# Changing a minibinder against an antitoxin Xre-like helix-turn-helix domain-containing protein

The surface that the binder covered on its target, an antitoxin Xre-like helix-turn-helix domain-containing protein, was built from helices and loops toward the C-terminal end of the sequence shown. It mixed leucine, methionine and aromatic side chains with polar and positively charged ones.

Target sequence: MAASTTTPLATDSLTARPPQTFASEDDRKRLTPTALEAVRNLAKSWDVTGDEMAALLGVSSSTWDRIRSASWRQSLSQDQLTRASAMIGVFKGLHLLFADGMADRWIKLRNSGPLFSNRSPIETMIEGGIPAMLEVRRYVDALRGGL

Starting minibinder, 69 residues: SLEDMTAKELLEEMKKVIKENEKKGMKSLAKAAKFVYMADKIDPEELDPEDVRKFLKKVKKMKKELEEN

This is the structural model for those sequences.
Amino acid sequence: MAASTTTPLATDSLTARPPQTFASEDDRKRLTPTALEAVRNLAKSWDVTGDEMAALLGVSSSTWDRIRSASWRQSLSQDQLTRASAMIGVFKGLHLLFADGMADRWIKLRNSGPLFSNRSPIETMIEGGIPAMLEVRRYVDALRGGL
Amino acid sequence: SLEDMTAKELLEEMKKVIKENEKKGMKSLAKAAKFVYMADKIDPEELDPEDVRKFLKKVKKMKKELEEN
């Protein structure tokens, strides 16, 4: 079977509008497998380091190693699913806007836009945590014509 | 030719195509304007010209098809 990325349909509930809160433990258990598959795929597409992904997802580097190798068996927390939803939403929005390999490069390129002040979007997201990740998601969504 | 152009030159060409076709209101041309808006925030030397070239070719093909209808 050829390797595939997670499709937009597979992640629709993770990036739904209005956004999910992930407050329900049952929802977190149900959504964690899809979220983990999606973040593994975007980590490859964005070509980010394990340390960067750990910071983005709010886990330790060793936990990210277990997630990457599909050996981690727990549910993501509310905060971690919020981070995953933001990352996946940004990823999906970039692929709708750019439609090419630039969608995968954008996150690492220095950006003079209002949120980034000549930092890359990934630096902005890592440094600012969930608030910054949600702002970047909102920025990309606004360019698509909606939240 | 498009094959010899820098990312900056390709972006400027895409802006020209979008401006020439603003009256038609194509969904794909609106998408091209959003592409240009985001790409303008990136140092042209950091853009991969192949990414811009592929998108510009797609926009020009769609423009040609619209004119034939």

On the target, Leu97, Gly101, Met102, Arg105, Trp106 and Leu143 lay in helices, while Phe98, Ala99, the stretch from Leu109 to Ser112, Asn118 and Leu147 lay in loops. Every structure here was computed, and every statement about binding is a prediction drawn from those models, with nothing measured. Each mutant was made from the best design so far, called the incumbent, and compared with it.

Mutant 1. The complex between the target and the K58L variant was predicted to be about as tight as that of the incumbent, which was then the starting design. The change replaced a positive charge in the binder's third helix with a hydrophobic side chain. Neither design could be placed reliably on the target, so there were no trustworthy contacts to compare, and Lys58 stayed.

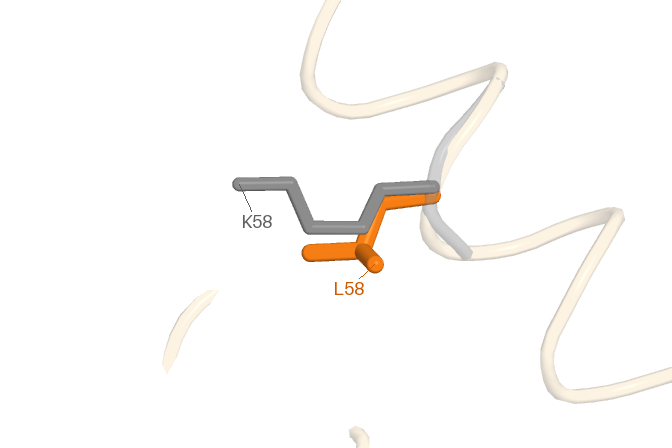
The K58L site, with the old binder laid onto the new pose, the old side chain gray and the new one orange; target residues are blue in close-ups, though none is near enough to draw here. Throughout, dashed lines are the polar contacts of just the one model drawn; the description keeps to bonds found in a majority of the models.

Mutant 2. Where D43E was made, the binder's predicted affinity was roughly preserved. Position 43 sat in the loop between the binder's second and third helices, and glutamate kept the negative charge there while reaching one carbon farther. The binding arrangement remained uncertain, and the change was not carried forward.

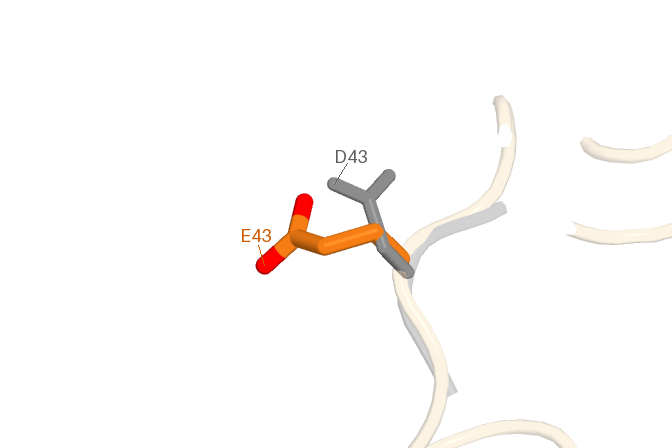
The D43E site, with no target residue close enough to be drawn.

Mutant 3. The binder bearing E46K performed like the incumbent in the predictions. This change reversed a charge farther along the same binder loop. A reversal can matter greatly beside a charged partner, but neither model established where the loop met the target, so the tie said little about which charge belonged there. Glu46 was retained.

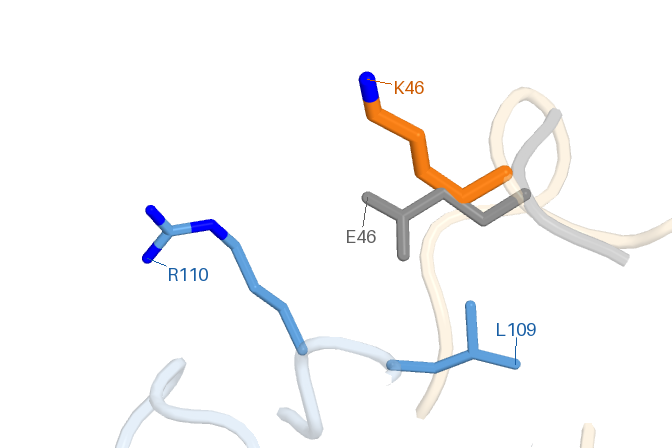
The E46K change, shown with target Leu109 and Arg110.

Mutant 4. K58F was expected to leave the strength of the complex essentially unchanged. An aromatic ring at this position in the binder's third helix did no more than leucine had, and the binder still lacked a dependable placement. The starting design remained the incumbent.

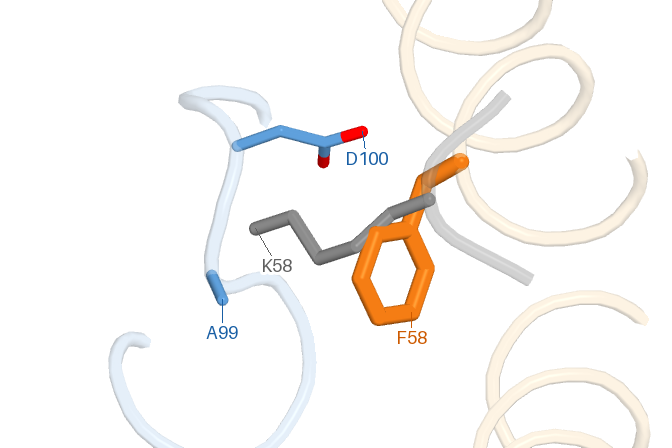
The K58F change, shown with target Ala99 and Asp100.

Mutant 5. Edited by E46M, the binder was predicted to hold the target about as strongly as before. Methionine removed the charge from this loop position and offered a flexible nonpolar chain. Negative, positive and neutral side chains had now fared alike there, all in models too uncertain to define contacts, and the change was set aside.

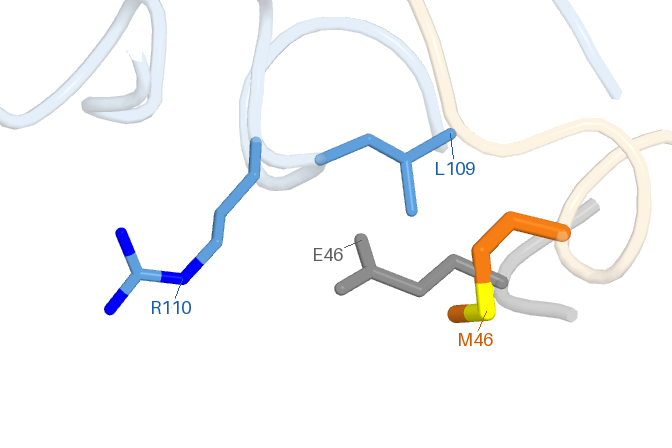
The E46M change, shown with target Leu109 and Arg110.

Mutant 6. The sequence containing A39R/E46R/D51V was computed to bind the target more loosely than the incumbent. The changes fell in the binder's second helix, the following loop and the third helix, respectively, and together made it considerably more positive. That might suit a surface carrying arginines poorly, but without a reliable structure this was only an inference. No single change could be blamed, and none was kept.

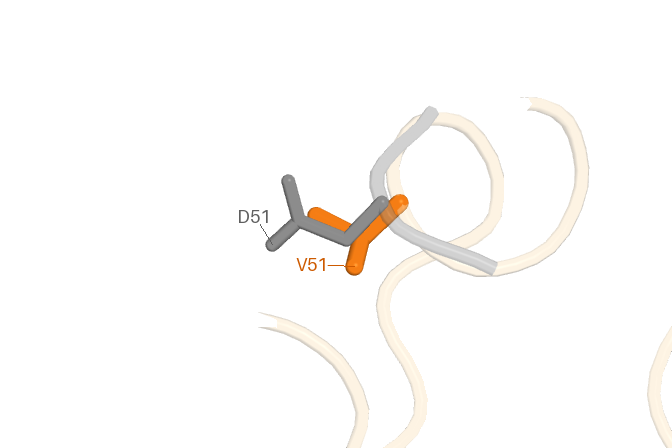
The D51V site, with the old binder laid onto the new pose and no target residue near enough to draw.

Mutant 7. The complex between the target and the Y37L variant was modelled as about as tight as the incumbent's. Leucine took away the aromatic ring and hydroxyl at this position in the binder's second helix while keeping some hydrophobic bulk. The docking was unresolved with either residue, and Tyr37 stayed.

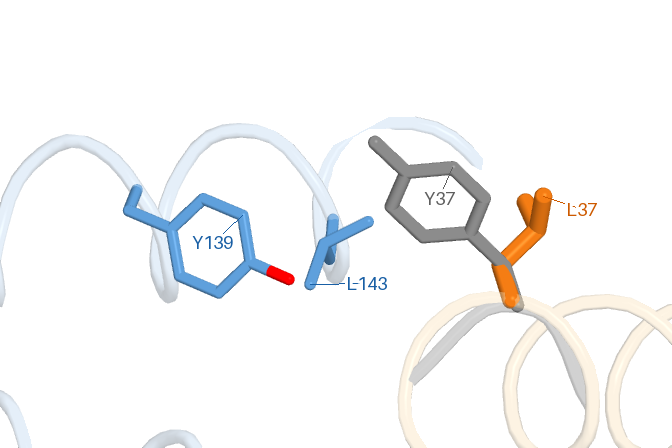
The Y37L change, shown with target Tyr139 and Leu143.

Mutant 8. Where K31R/M38H/K41S was made, predicted affinity slipped. All three changes lay in the binder's second helix: one exchanged positive side chains, one replaced a flexible hydrophobic chain with a polar ring, and one shortened a lysine to serine. With no credible placement before or after, contacts could not explain the loss or assign it to one change. The set was dropped.

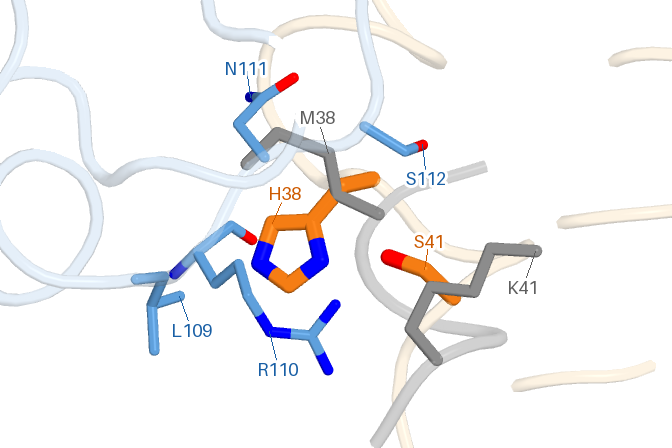
The M38H and K41S changes, with the old binder laid onto the new pose, shown with target Leu109, Arg110, Asn111 and Ser112.

Mutant 9. The binder bearing F55E outperformed the incumbent in predicted binding. With Phe55 in its third helix the binder had no well-defined position on the target, and with Glu55 it acquired one. Yet the glutamate made no persistent contact with the target in this model, so its own contacts did not explain the gain. Exchanging a large hydrophobic ring for a charge may have altered how the helix sat or which face the binder presented. F55E was carried forward in the new incumbent.

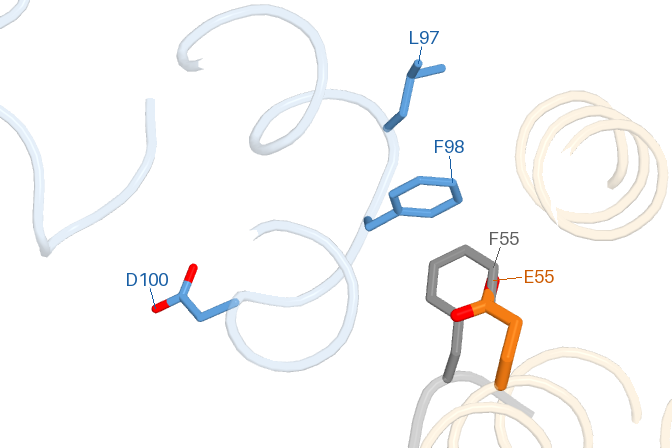
The F55E change, shown with target Leu97, Phe98 and Asp100.

Mutant 10. E46D was expected to leave the complex about as strong as the incumbent's. In the binder's loop, Glu46 had rested against target Leu109 and Arg110, hydrogen-bonded to the backbone of Arg110 and formed a salt bridge with its side chain. The shorter aspartate kept only the salt bridge. Elsewhere, binder Ile42 lost its contact with target Trp106, and binder Asp43 lost its packing and backbone hydrogen bond with target Arg110, while binder Asp51 came against target Gly101. The tie suggested that the charge pairing might matter more than side-chain length here. Glu46 stayed.

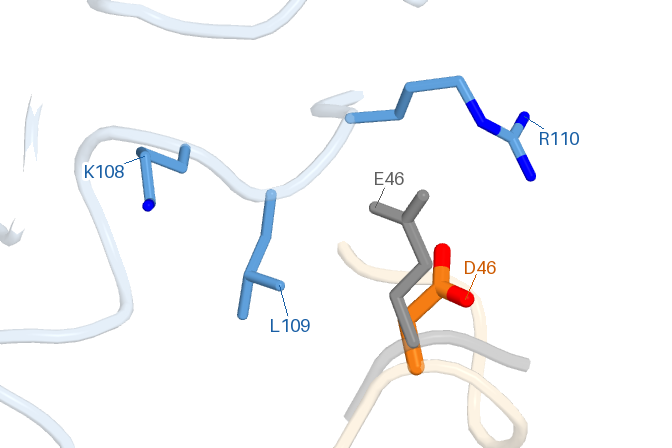
The E46D change, shown with target Lys108, Leu109 and Arg110.

Mutant 11. Edited by M62E, the binder was predicted to bind the target far more strongly. Position 62 lay in the binder's third helix, and neither methionine nor glutamate stayed in touch with the target, so direct contacts did not account for this large gain. Glutamate might have steadied a helix rich in lysines, or made the binder's overall charge more agreeable to the target's arginines. Either would be a way for a residue outside the interface to affect it. M62E joined F55E in the incumbent.

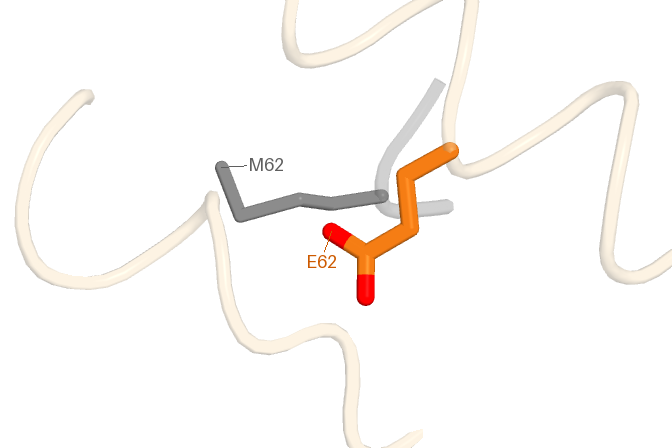
The M62E site, with no target residue close enough to be drawn.

Mutant 12. The sequence containing K34I was computed to bind the target more tightly. In the binder's second helix, Lys34 had lain against target Leu97 and Leu143 and hydrogen-bonded to the backbone of Leu143 and Gly145. Isoleucine gave up those bonds, kept the packing and extended it to target Gly146 and Leu147. A branched hydrocarbon probably suited this leucine-rich patch better than a charged group, which is costly to withdraw from water. Elsewhere, binder Asp48 gained contact with target Arg105, binder Ile42 and Glu46 parted from target Met102 and Leu109, respectively, and binder Asp43 lost its backbone hydrogen bond with target Arg110. K34I was kept.

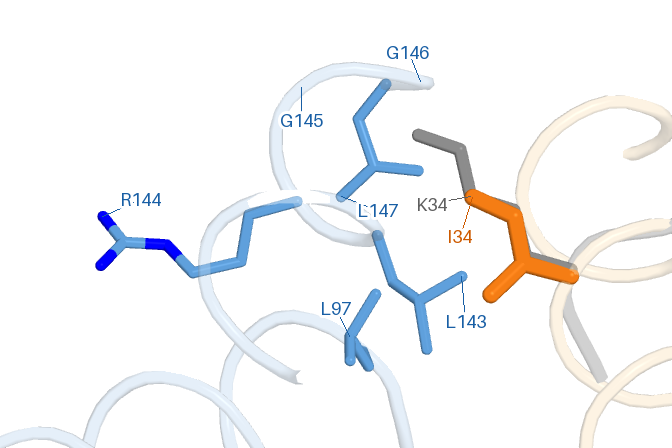
The K34I change, shown with target Leu97 and the stretch from Leu143 to Leu147.

Mutant 13. The complex between the target and the D43W/K58I/K60L variant was predicted to be tighter than the incumbent's. In the binder's loop, Asp43 had been left without a lasting target contact. Trp43 lay against target Arg110, Asn111 and Asn118, hydrogen-bonded to Asn118 and restored the backbone-to-backbone hydrogen bond with Arg110. In the third helix, position 58 only grazed target Ala99 before and after, and position 60 had no regular partner on the target. Binder Glu55 gained a hydrogen bond to the backbone of target Ala99, while binder Lys31 lost one to the backbone of target Leu96 and binder Asp48 eased away from target Arg105. Tryptophan's broad ring was a plausible source of the gain, but no variant isolated it. All three changes entered the incumbent.

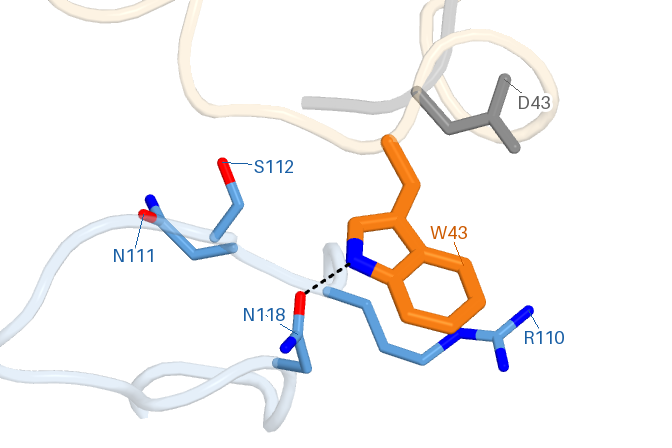
The D43W change, shown with target Arg110, Asn111, Ser112 and Asn118.

Mutant 14. Where F35L was made, predicted affinity fell sharply. Phe35, in the binder's second helix, had nestled against target Phe98 and Met102. Leucine reached only Phe98, and the neighbouring binder Ile34 lost its contact with target Gly146. Hydrophobic character alone was apparently insufficient, perhaps because a flat ring spanned this patch better than a shorter, branched chain. Phe35 was retained.

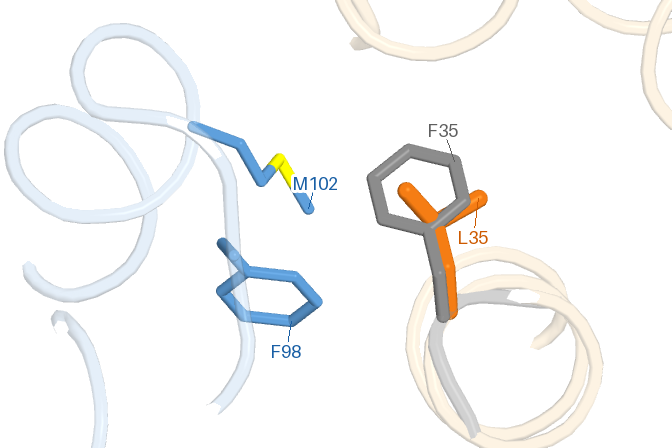
The F35L change, shown with target Phe98 and Met102.

Mutant 15. The binder bearing D48N was predicted to perform much like the incumbent. Asp48, in the loop just before the binder's third helix, had only brushed target Arg105, and the similarly shaped but neutral asparagine did the same. The negative charge therefore seemed to contribute little, showing why an acid near an arginine should not be assumed to form a useful pair. The change was not adopted.

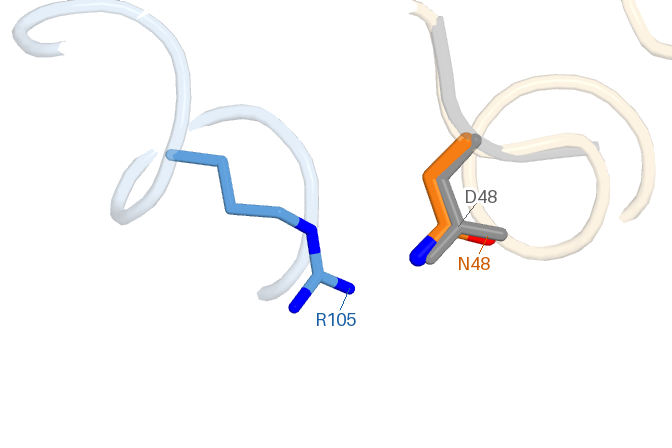
The D48N change, shown with target Arg105.

Mutant 16. D51T was expected to weaken the complex greatly. Asp51, early in the binder's third helix, had fitted against target Gly101 and Met102 and formed a salt bridge with Arg105. Threonine kept only the Met102 contact. Losing the charge pair was the likeliest cause, although threonine's branching next to the backbone also tends to suit helices poorly. Read beside the previous mutant, this pointed to Asp51 as the important partner for target Arg105, and it stayed.

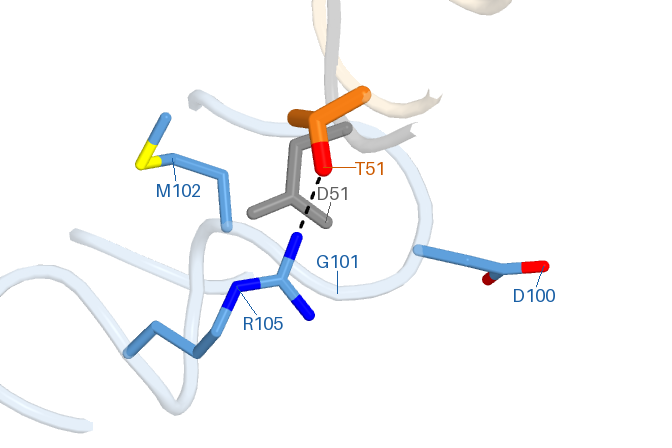
The D51T change, shown with target Asp100, Gly101, Met102 and Arg105.

Mutant 17. Edited by I34F/W43F/E55D, the binder was predicted to bind far less strongly. In the incumbent, Ile34 on the second helix had covered the target's leucine patch, Trp43 in the loop had engaged target Arg110, Asn111 and Asn118, and Glu55 on the third helix had met target Phe98 and Ala99. The mutant could no longer be placed with confidence. Each change kept its broad chemical class, but Phe34 was bulkier, Phe43 lacked tryptophan's hydrogen-bond donor and Asp55 was shorter. Any or all could have been responsible, and the set was discarded.

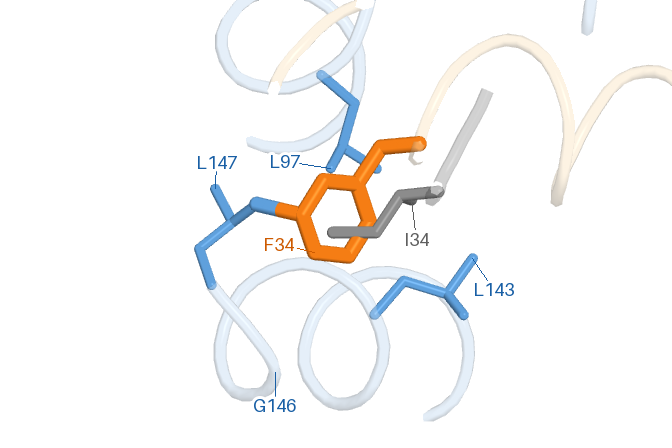
The I34F change, shown with target Leu97, Leu143, Gly146 and Leu147.

Mutant 18. The sequence containing F35Y was computed to bind the target far more loosely. On the binder's second helix, tyrosine still touched target Phe98 and Met102, as phenylalanine had, although binder Asp51 lost its packing with Met102. So small a shift in contacts did not fully explain so large a loss. The added hydroxyl may have been crowded or poorly solvated in a nonpolar spot. Together with F35L, this suggested a need for both the shape and the nonpolar character of Phe35, which was kept.

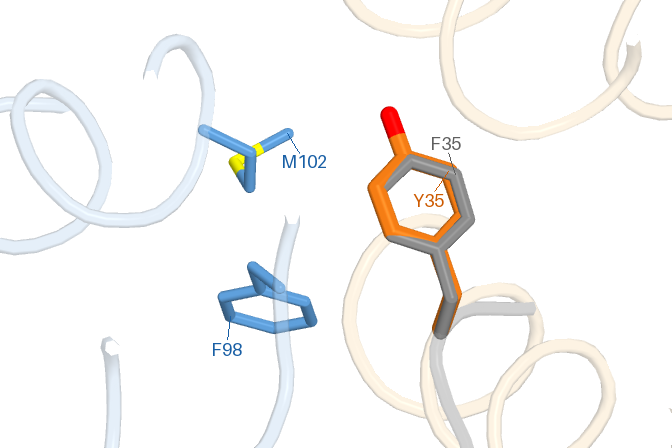
The F35Y change, shown with target Phe98 and Met102.

Mutant 19. The complex between the target and the I42P variant was predicted to be much weaker than the incumbent's. Ile42, in the loop just after the binder's second helix, had bridged target Met102 and Leu109, whereas proline touched only Leu109. Proline also restricts the backbone and removes its amide hydrogen, so strain in the loop may have added to the cost of the lost packing. The incumbent was unchanged.

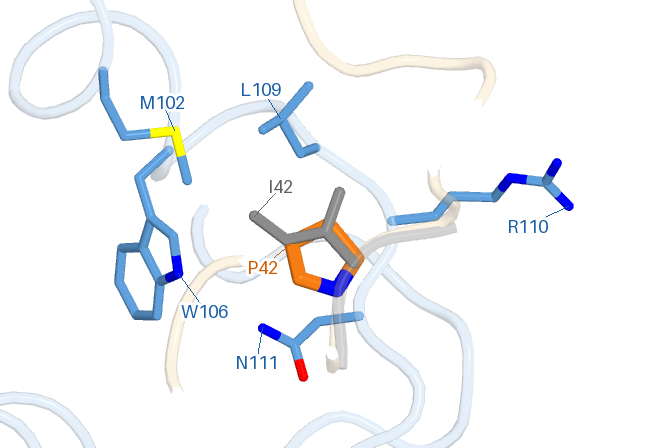
The I42P change, shown with target Met102, Trp106, Leu109, Arg110 and Asn111.

The best design overall was mutant 13, which carried K34I/D43W/F55E/K58I/K60L/M62E relative to the start. It was predicted to bind far better than the starting design, and its interface was modelled with confidence.

Final sequence: SLEDMTAKELLEEMKKVIKENEKKGMKSLAKAAIFVYMADKIWPEELDPEDVRKELKIVLKEKKELEEN

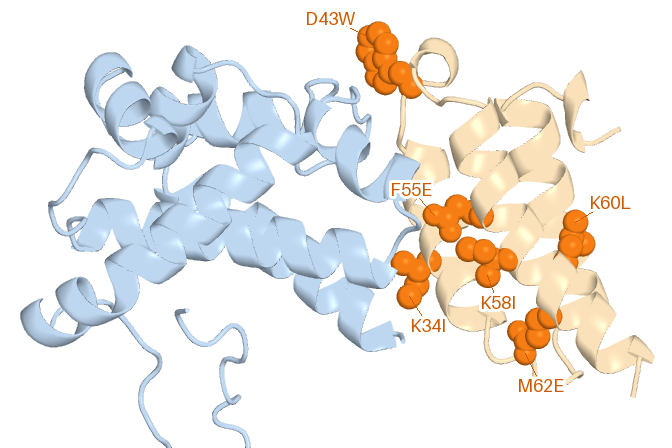
The whole final complex, with the target pale blue, the binder pale orange and the side chains that differ from the start as orange spheres.

Against this target, the predictions favored a binder helix with a closely fitted hydrophobic face. Isoleucine at binder position 34 suited target Leu97, Leu143 and Leu147, and phenylalanine at 35 suited target Phe98 and Met102. Binder Lys31, Tyr37 and Met38 completed that face in the final model, with Met38 reaching target Trp106, although none was varied alone once the binder had a defined placement.

Beside that face, the predictions favored a loop that followed the target from Leu109 to Ser112, with backbone hydrogen bonds from binder positions 41 and 43. It carried a hydrophobic isoleucine at 42, tryptophan at 43 (supported only as part of a combined change) and an acid of either length at 46 to pair with target Arg110. On the binder's third helix, they favored aspartate at 51 for target Arg105, and glutamate over the original hydrophobic residues at 55, beside target Phe98 and Ala99, and at 62, outside the interface. The charge at binder position 48 appeared dispensable. The changes to avoid, by these predictions, were a smaller or hydroxyl-bearing side chain at 35, proline at 42, threonine in place of the acid at 51, and the seemingly conservative combination I34F/W43F/E55D.